The surface this nanobody covered was built from short helical stretches, neighbouring loops, one strand and the very start of the target chain. It mixed exposed aromatic and other nonpolar side chains with a few charged ones. The target was a polymerase beta nucleotidyltransferase domain-containing protein from Pseudomonadota.

Target sequence: MHAALETLTLSPEQLEIIRQILHRHVPQYAVWAFGSRTKGTAKPYSDLDLAVITTREPLPLSVHADLTDAFSESDLPWKVDLADWQLLSEAFRTEIAKHYVVLQKADKTNRLPENPRPPKH

Starting nanobody: QVQLQESGGGLVQPGGSLRLSCAASGSISGIWILGWYRQPPGKQREWVATITSSGGTDYADSVKGRFAISRDNAKNTVYLQMNDLKPEDTAVYYCNAISADDESWGQGTQVTVSS

A model of the two together, with the target as the first chain:
Amino acid sequence: MHAALETLTLSPEQLEIIRQILHRHVPQYAVWAFGSRTKGTAKPYSDLDLAVITTREPLPLSVHADLTDAFSESDLPWKVDLADWQLLSEAFRTEIAKHYVVLQKADKTNRLPENPRPPKH
Amino acid sequence: QVQLQESGGGLVQPGGSLRLSCAASGSISGIWILGWYRQPPGKQREWVATITSSGGTDYADSVKGRFAISRDNAKNTVYLQMNDLKPEDTAVYYCNAISADDESWGQGTQVTVSS
Repeated sequence: MHAALETLTLSPEQLEIIRQILHRHVPQYAVWAFGSRTKGTAKPYSDLDLAVITTREPLPLSVHADLTDAFSESDLPWKVDLADWQLLSEAFRTEIAKHYVVLQKADKTNRLPENPRPPKH
Repeated sequence: QVQLQESGGGLVQPGGSLRLSCAASGSISGIWILGWYRQPPGKQREWVATITSSGGTDYADSVKGRFAISRDNAKNTVYLQMNDLKPEDTAVYYCNAISADDESWGQGTQVTVSS
């Protein structure tokens, strides 16, 4: 059951950072937030738990790495934990599905991703 | 887009049984998670039961051992068998379907457990 976006314990500025990173790197995938920040139990530095809703195959390793790096280099004050839906157990998928927030809907137009970011170093 | 329609609700005495059905207007083969939720009078909607595409099931503690979820993929139908019904099971029951692209809900069916 998806919950309203307003239930996320994020500032509007943090939400915009997250949405821009997700749209730049994985515009073709839905992304759901789950865990403590969706349930009102988050501590100030709790992780943000995101599931990238893959349907046929896991994300390519390069896409996953670039997405992780983008969050690490961002101004977000806490860690973003990325889950790949195809790699999750059925038990974990059903737990996520009980309470989640939709951060991004899938773009079925199969848009080309933006250019990769430069290496960190 | 799948459309969902519940049926089988009604008035039943405590200790009675009902079977709810949820008919889908299209194929459920792409649906990852099917479930039942309920909304008791004056309360928020709460999770009741889930069935996965592989047939794995899970239940809320309040209904475990009394309710059974099942699916018939050939008929595009999900069922909820409710046994040993109690007044606290009184609610509108909703069928739910979750896929990559969408979350779909039925309109609900009323179950009333009263002596």

All structures and binding changes here were computed, and none was measured. Residues are numbered sequentially along each chain, without an antibody numbering scheme.

In the starting model, the binder's CDR1 rested W32 against target I53, T55 and W85. In CDR2, T52 and S54 hydrogen-bonded to target E90, while CDR3 and several framework residues gathered around target M1. Each trial mutated the template, meaning the best design up to that point.

The first trial made D102G in CDR3, and the predicted verdict was a much improved binder. Neither aspartate nor glycine held a steady contact with the target, although binder S53 gained a hydrogen bond to target E90. Glycine may have let the loop settle differently, or thinning a run of three acidic residues may have helped, but the contacts left the size of the gain unexplained. D102G joined the template.

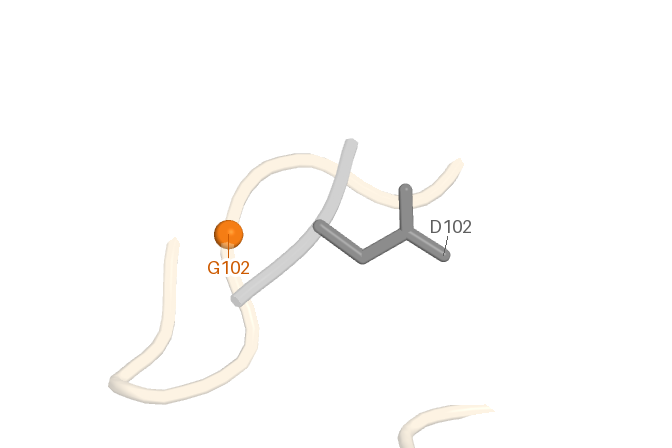
D102G, with no target residue near enough to draw; in the close-ups, old side chains are gray, new ones orange and target residues blue. Each close-up shows one of several predicted models, with close polar atoms joined by dashes; a bond that most other predictions lack is treated as absent in the text.

S54N, in CDR2, appeared in the model to impair binding. Serine had hydrogen-bonded to target E90, and asparagine kept that bond while also pressing against the glutamate. The extra contact brought no benefit, perhaps because the small hydroxyl fitted beside the carboxylate more comfortably than an amide did. Serine stayed.

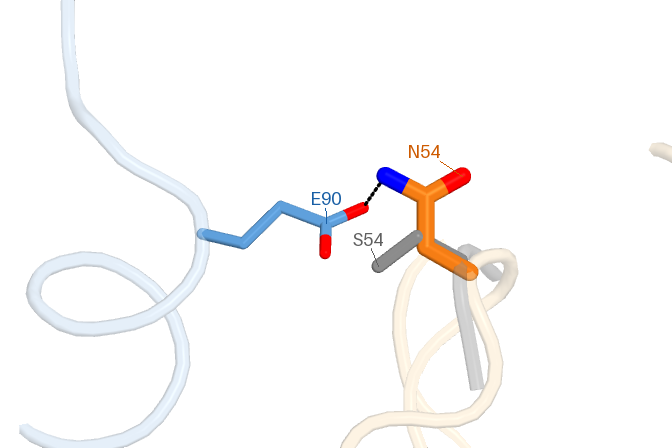
S54N beside target E90.

The takeaway for S54G, D58L and E103N together was that predicted binding deteriorated sharply. In the template, S54 bonded to target E90, D58 formed a salt bridge with target K98, and E103 touched target M1 while hydrogen-bonding to Y100 and the backbone of H2. The variant could not be placed reliably on the target. With three polar contact points altered at once, no single mutation could be blamed, and all were dropped.

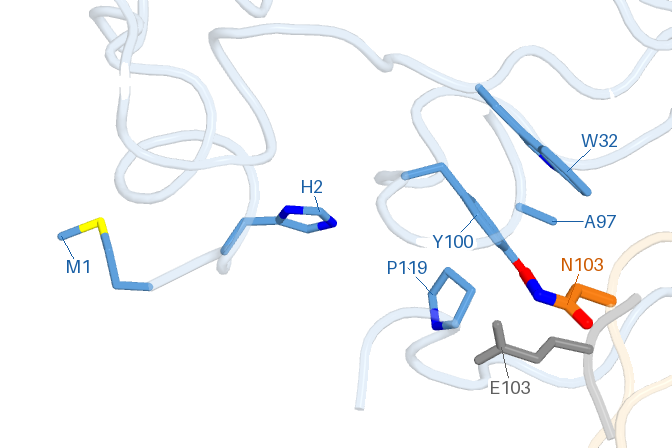
E103N with target M1, H2, W32, A97, Y100 and P119.

For the variant combining I33Y, A100T and E103S, the computed verdict was a badly impaired binder. I33 in CDR1 had leaned on target R93 and T94, A100 in CDR3 on target T55, and E103 on the start of the target chain. No trustworthy complex emerged. Tyrosine might have crowded the helix, or serine fallen short of the glutamate's partners, but the trial could not separate these possibilities. The template was unchanged.

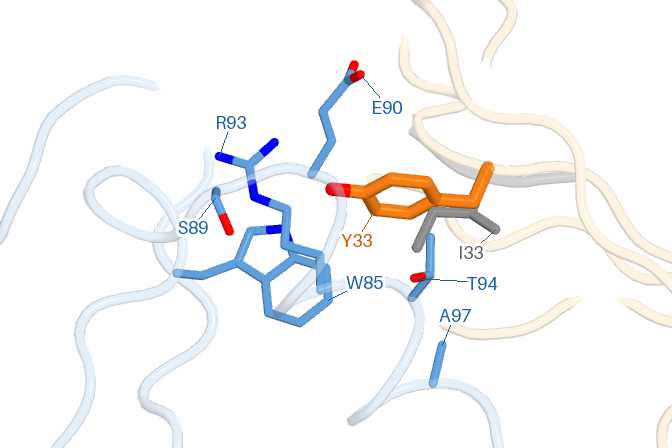
I33Y, with the variant laid onto the earlier design's pose, near target W85, S89, E90, R93, T94 and A97.

W32Y, S54V and E103K together appeared to impair predicted binding severely. The model found no convincing arrangement, so the new contacts were unknown. Chemically, the set shrank the ring lying on target I53, T55 and W85, removed a hydroxyl bonded to target E90, and reversed the charge facing target H2 and Y100. Any of these could have contributed, and none was kept.

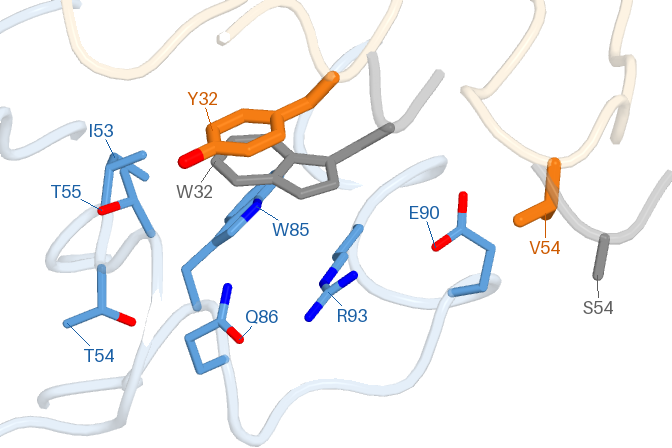
W32Y and S54V with target I53, T54, T55, W85, Q86, E90 and R93.

With S29A in CDR1, predicted binding held about steady. Neither side chain made a lasting contact with the target, so the hydroxyl probably had little to do at the interface. The template kept its serine.

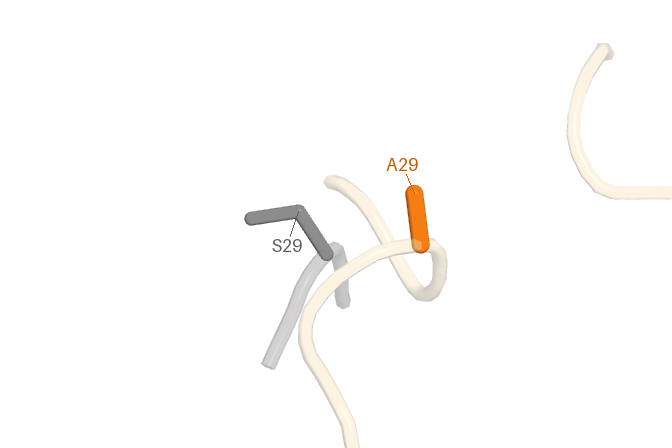
S29A, with no target residue close enough to be drawn.

The computed verdict on A100P, in CDR3, was an improved binder. Proline sat against target T55 just as alanine had, and binder I98 lost a contact with target A97. The gain therefore did not seem to come from added contacts. Proline restricts the backbone and may have held the loop in a shape suited to this surface. A100P was carried forward.

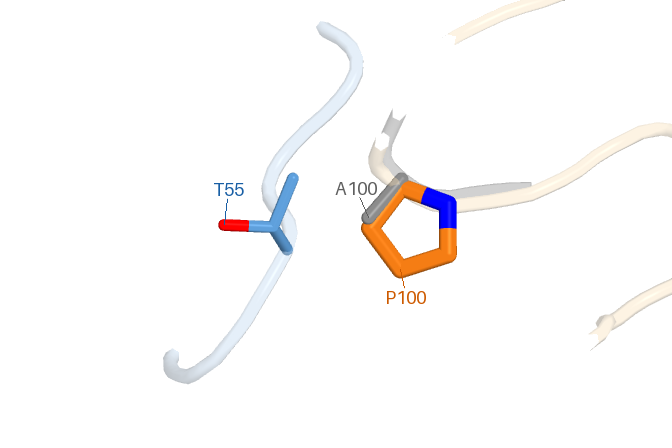
A100P next to target T55.

D58Q, in CDR2, appeared to have little effect on modelled binding. Aspartate had made a salt bridge with target K98 but also lay near the like-charged target E95. Neutral glutamine hydrogen-bonded to K98 instead, plausibly giving up an attraction and a repulsion of similar worth. The template retained D58.

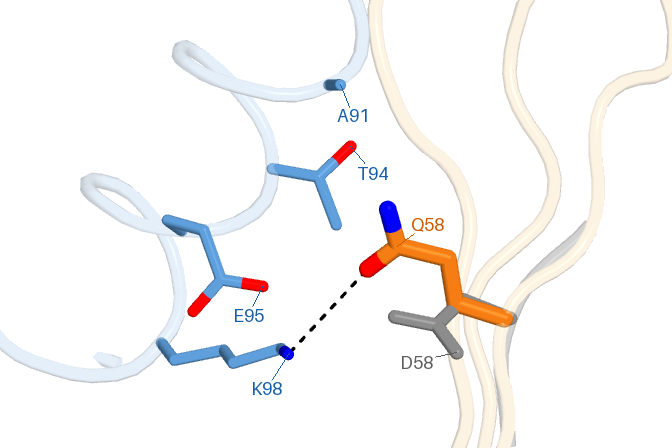
D58Q among target A91, T94, E95 and K98.

The takeaway for I33G, S53R and I98V was a steep decline in predicted binding. I33 had been touching target W85, R93 and T94, S53 had bonded to target E90, and I98 in CDR3 had rested on the target's own W32. The variant had no dependable docked structure. Trimming two hydrophobic side chains could have hollowed out the interface, though the three mutations were not tested apart. The set was discarded.

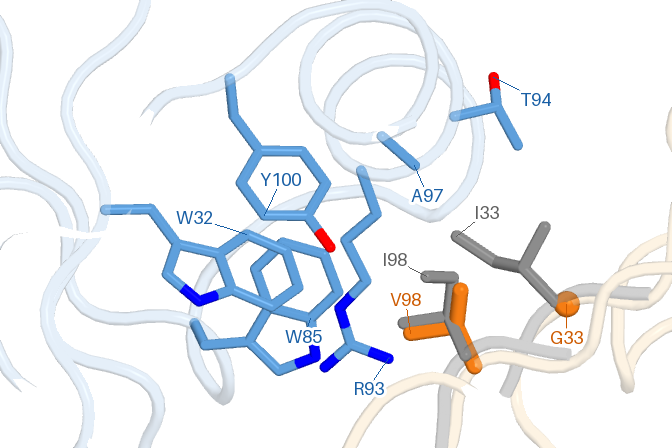
I98V and I33G, with the variant laid onto the earlier design's pose, near target W32, W85, R93, T94, A97 and Y100.

For W32F alone, the predicted verdict was a greatly impaired binder. The binder's tryptophan had spanned target I53, T55 and W85, and with phenylalanine the model could no longer settle on a complex. Being aromatic was apparently not enough, and the broader indole ring may have been needed to reach across the patch. Tryptophan stayed.

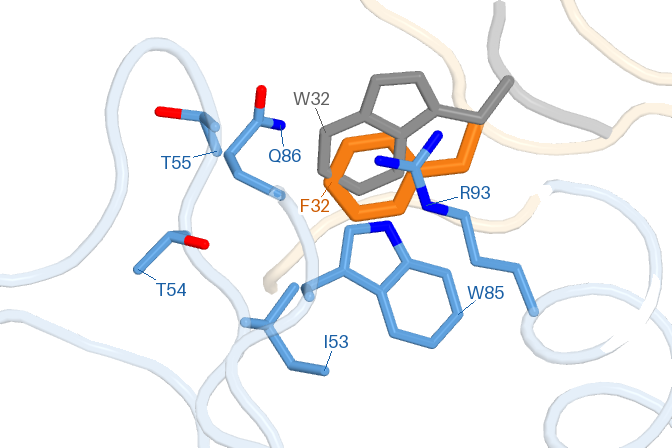
W32F with target I53, T54, T55, W85, Q86 and R93.

S53R, G56I and D101E together appeared to improve binding in the model. In CDR2, R53 hydrogen-bonded to target E90 through its backbone, where serine had also bonded to E90, and I56 just grazed that glutamate, where glycine had made no steady contact. In CDR3, E101 gave up the aspartate's salt bridge with target K108. A positive charge near E90 might have helped, but no arginine salt bridge was seen and no mutation could be credited alone. All three entered the template.

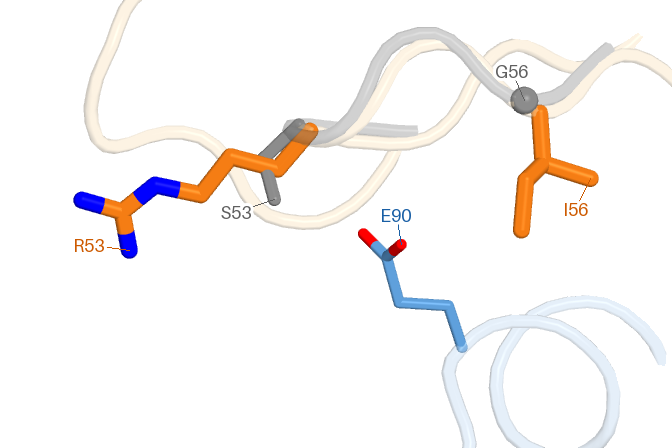
S53R and G56I near target E90.

With W32D, T52N and S54G, predicted binding deteriorated heavily. The set replaced the large ring on target I53, T55 and W85 and altered two hydroxyl-bearing residues that bonded to target E90. The variant's position on the target was too uncertain to read contacts from. Disturbing both patches at once was a likely cause, and the template stood.

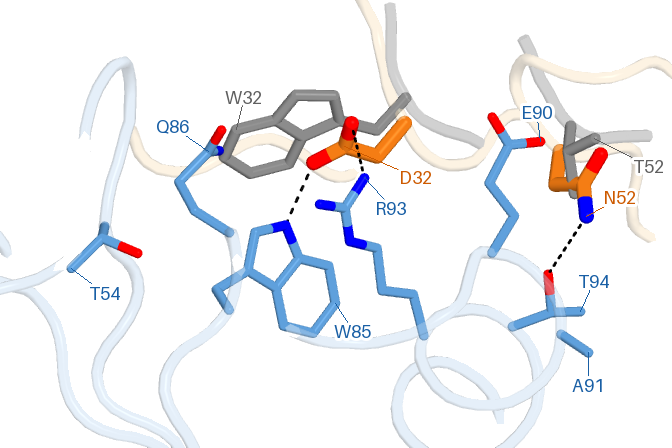
W32D and T52N with target T54, W85, Q86, E90, A91, R93 and T94.

T52N by itself drew a computed verdict of a much weaker binder. Threonine had both hydrogen-bonded to target E90 and nestled against it, whereas asparagine only brushed E90 and T94. Neighbouring binder R53 lost its backbone bond to E90 and came close to the like-charged target R93. This suggested that threonine helped position the whole loop, and it was retained.

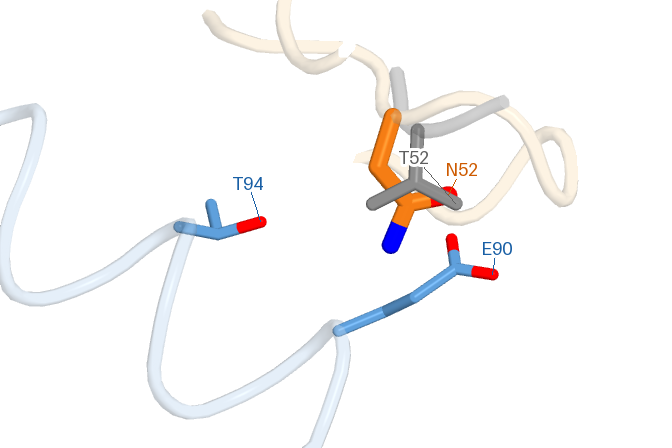
T52N with target E90 and T94.

W32D alone appeared to impair modelled binding drastically. Aspartate hydrogen-bonded to target W85 but lost the tryptophan's packing on I53, T55 and W85. Binder I98 picked up target A97 and binder P100 picked up target I53, yet these additions apparently could not replace the large ring. The mutation was not kept.

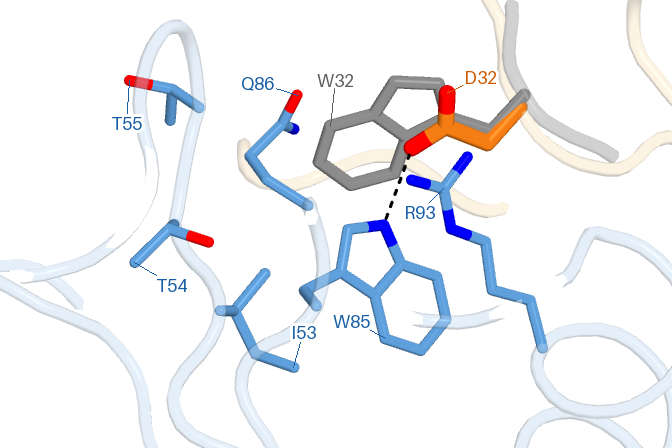
W32D with target I53, T54, T55, W85, Q86 and R93.

The takeaway for T52I was that predicted binding fell a long way. Isoleucine keeps threonine's branched shape but has no hydroxyl to offer target E90, and no credible complex was found. Taken with T52N, this suggested that the position needed compact shape and a well-placed hydrogen-bond donor together. Threonine remained.

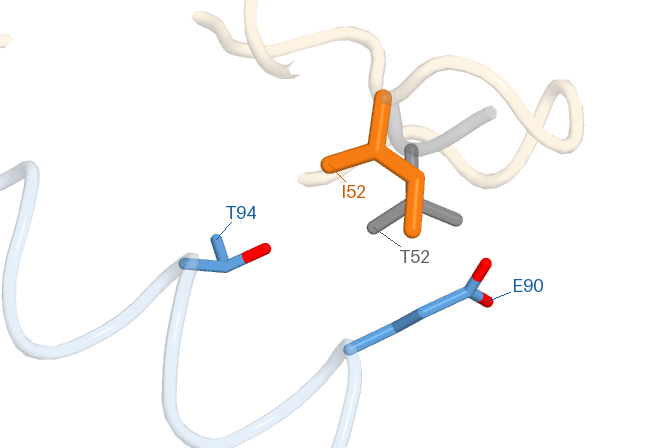
T52I with target E90 and T94.

For W32N, the predicted verdict was a far poorer binder. Asparagine made only glancing contact with target W85 and R93 in place of the tryptophan's broad footprint. Binder I98 gained target A97, while binder E103 lost its bond to the backbone of target M1. Since neutral asparagine and phenylalanine fared badly along with aspartate, loss of the indole seemed a better explanation than charge. The template kept W32.

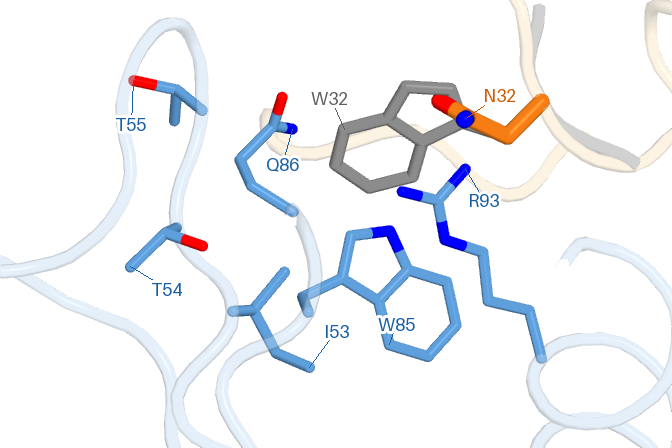
W32N with target I53, T54, T55, W85, Q86 and R93.

The best design overall carried S53R, G56I, A100P, D101E and D102G. It was predicted to bind far better than the starting nanobody, and its interface was modelled with confidence.

Final nanobody: QVQLQESGGGLVQPGGSLRLSCAASGSISGIWILGWYRQPPGKQREWVATITRSGITDYADSVKGRFAISRDNAKNTVYLQMNDLKPEDTAVYYCNAISPEGESWGQGTQVTVSS

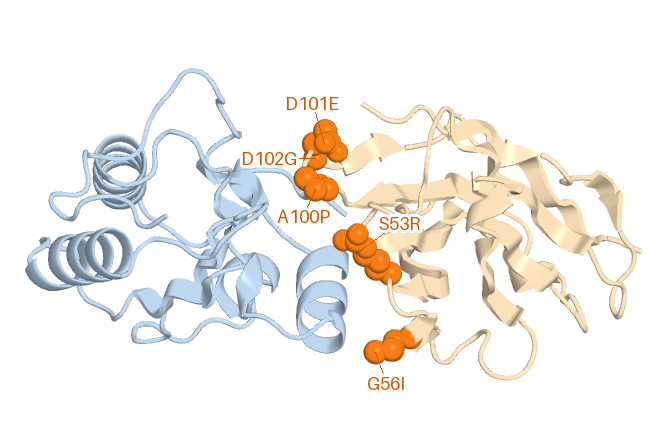
The whole final complex, with the target pale blue, the binder pale orange and side chains that differ from the start as orange spheres.

For this target, the predictions favored a tryptophan at binder position 32, spread over target I53, T55 and W85. They also favored small hydroxyl side chains around target E90, with threonine at binder position 52 and serine at 54. Smaller rings or polar residues at 32, asparagine or isoleucine at 52, and asparagine at 54 were the changes to avoid.

In CDR3, the models preferred proline at 100, against target T55, and glycine at 102, possibly for their effect on loop shape. Binder position 58 accepted either aspartate or glutamine opposite target K98, and R53, I56 and E101 were supported only as a group. The rest of the modelled interface relied on hydrophobic I33 and I98, on E103 bonding to the start of the target chain and to Y100, and on framework Y37, R45 and W105 around target M1, with W47 on target K98. Those framework residues were never varied, and I33, I98 and E103 changed only in combinations that fared badly, so keeping them is the cautious reading of the predictions.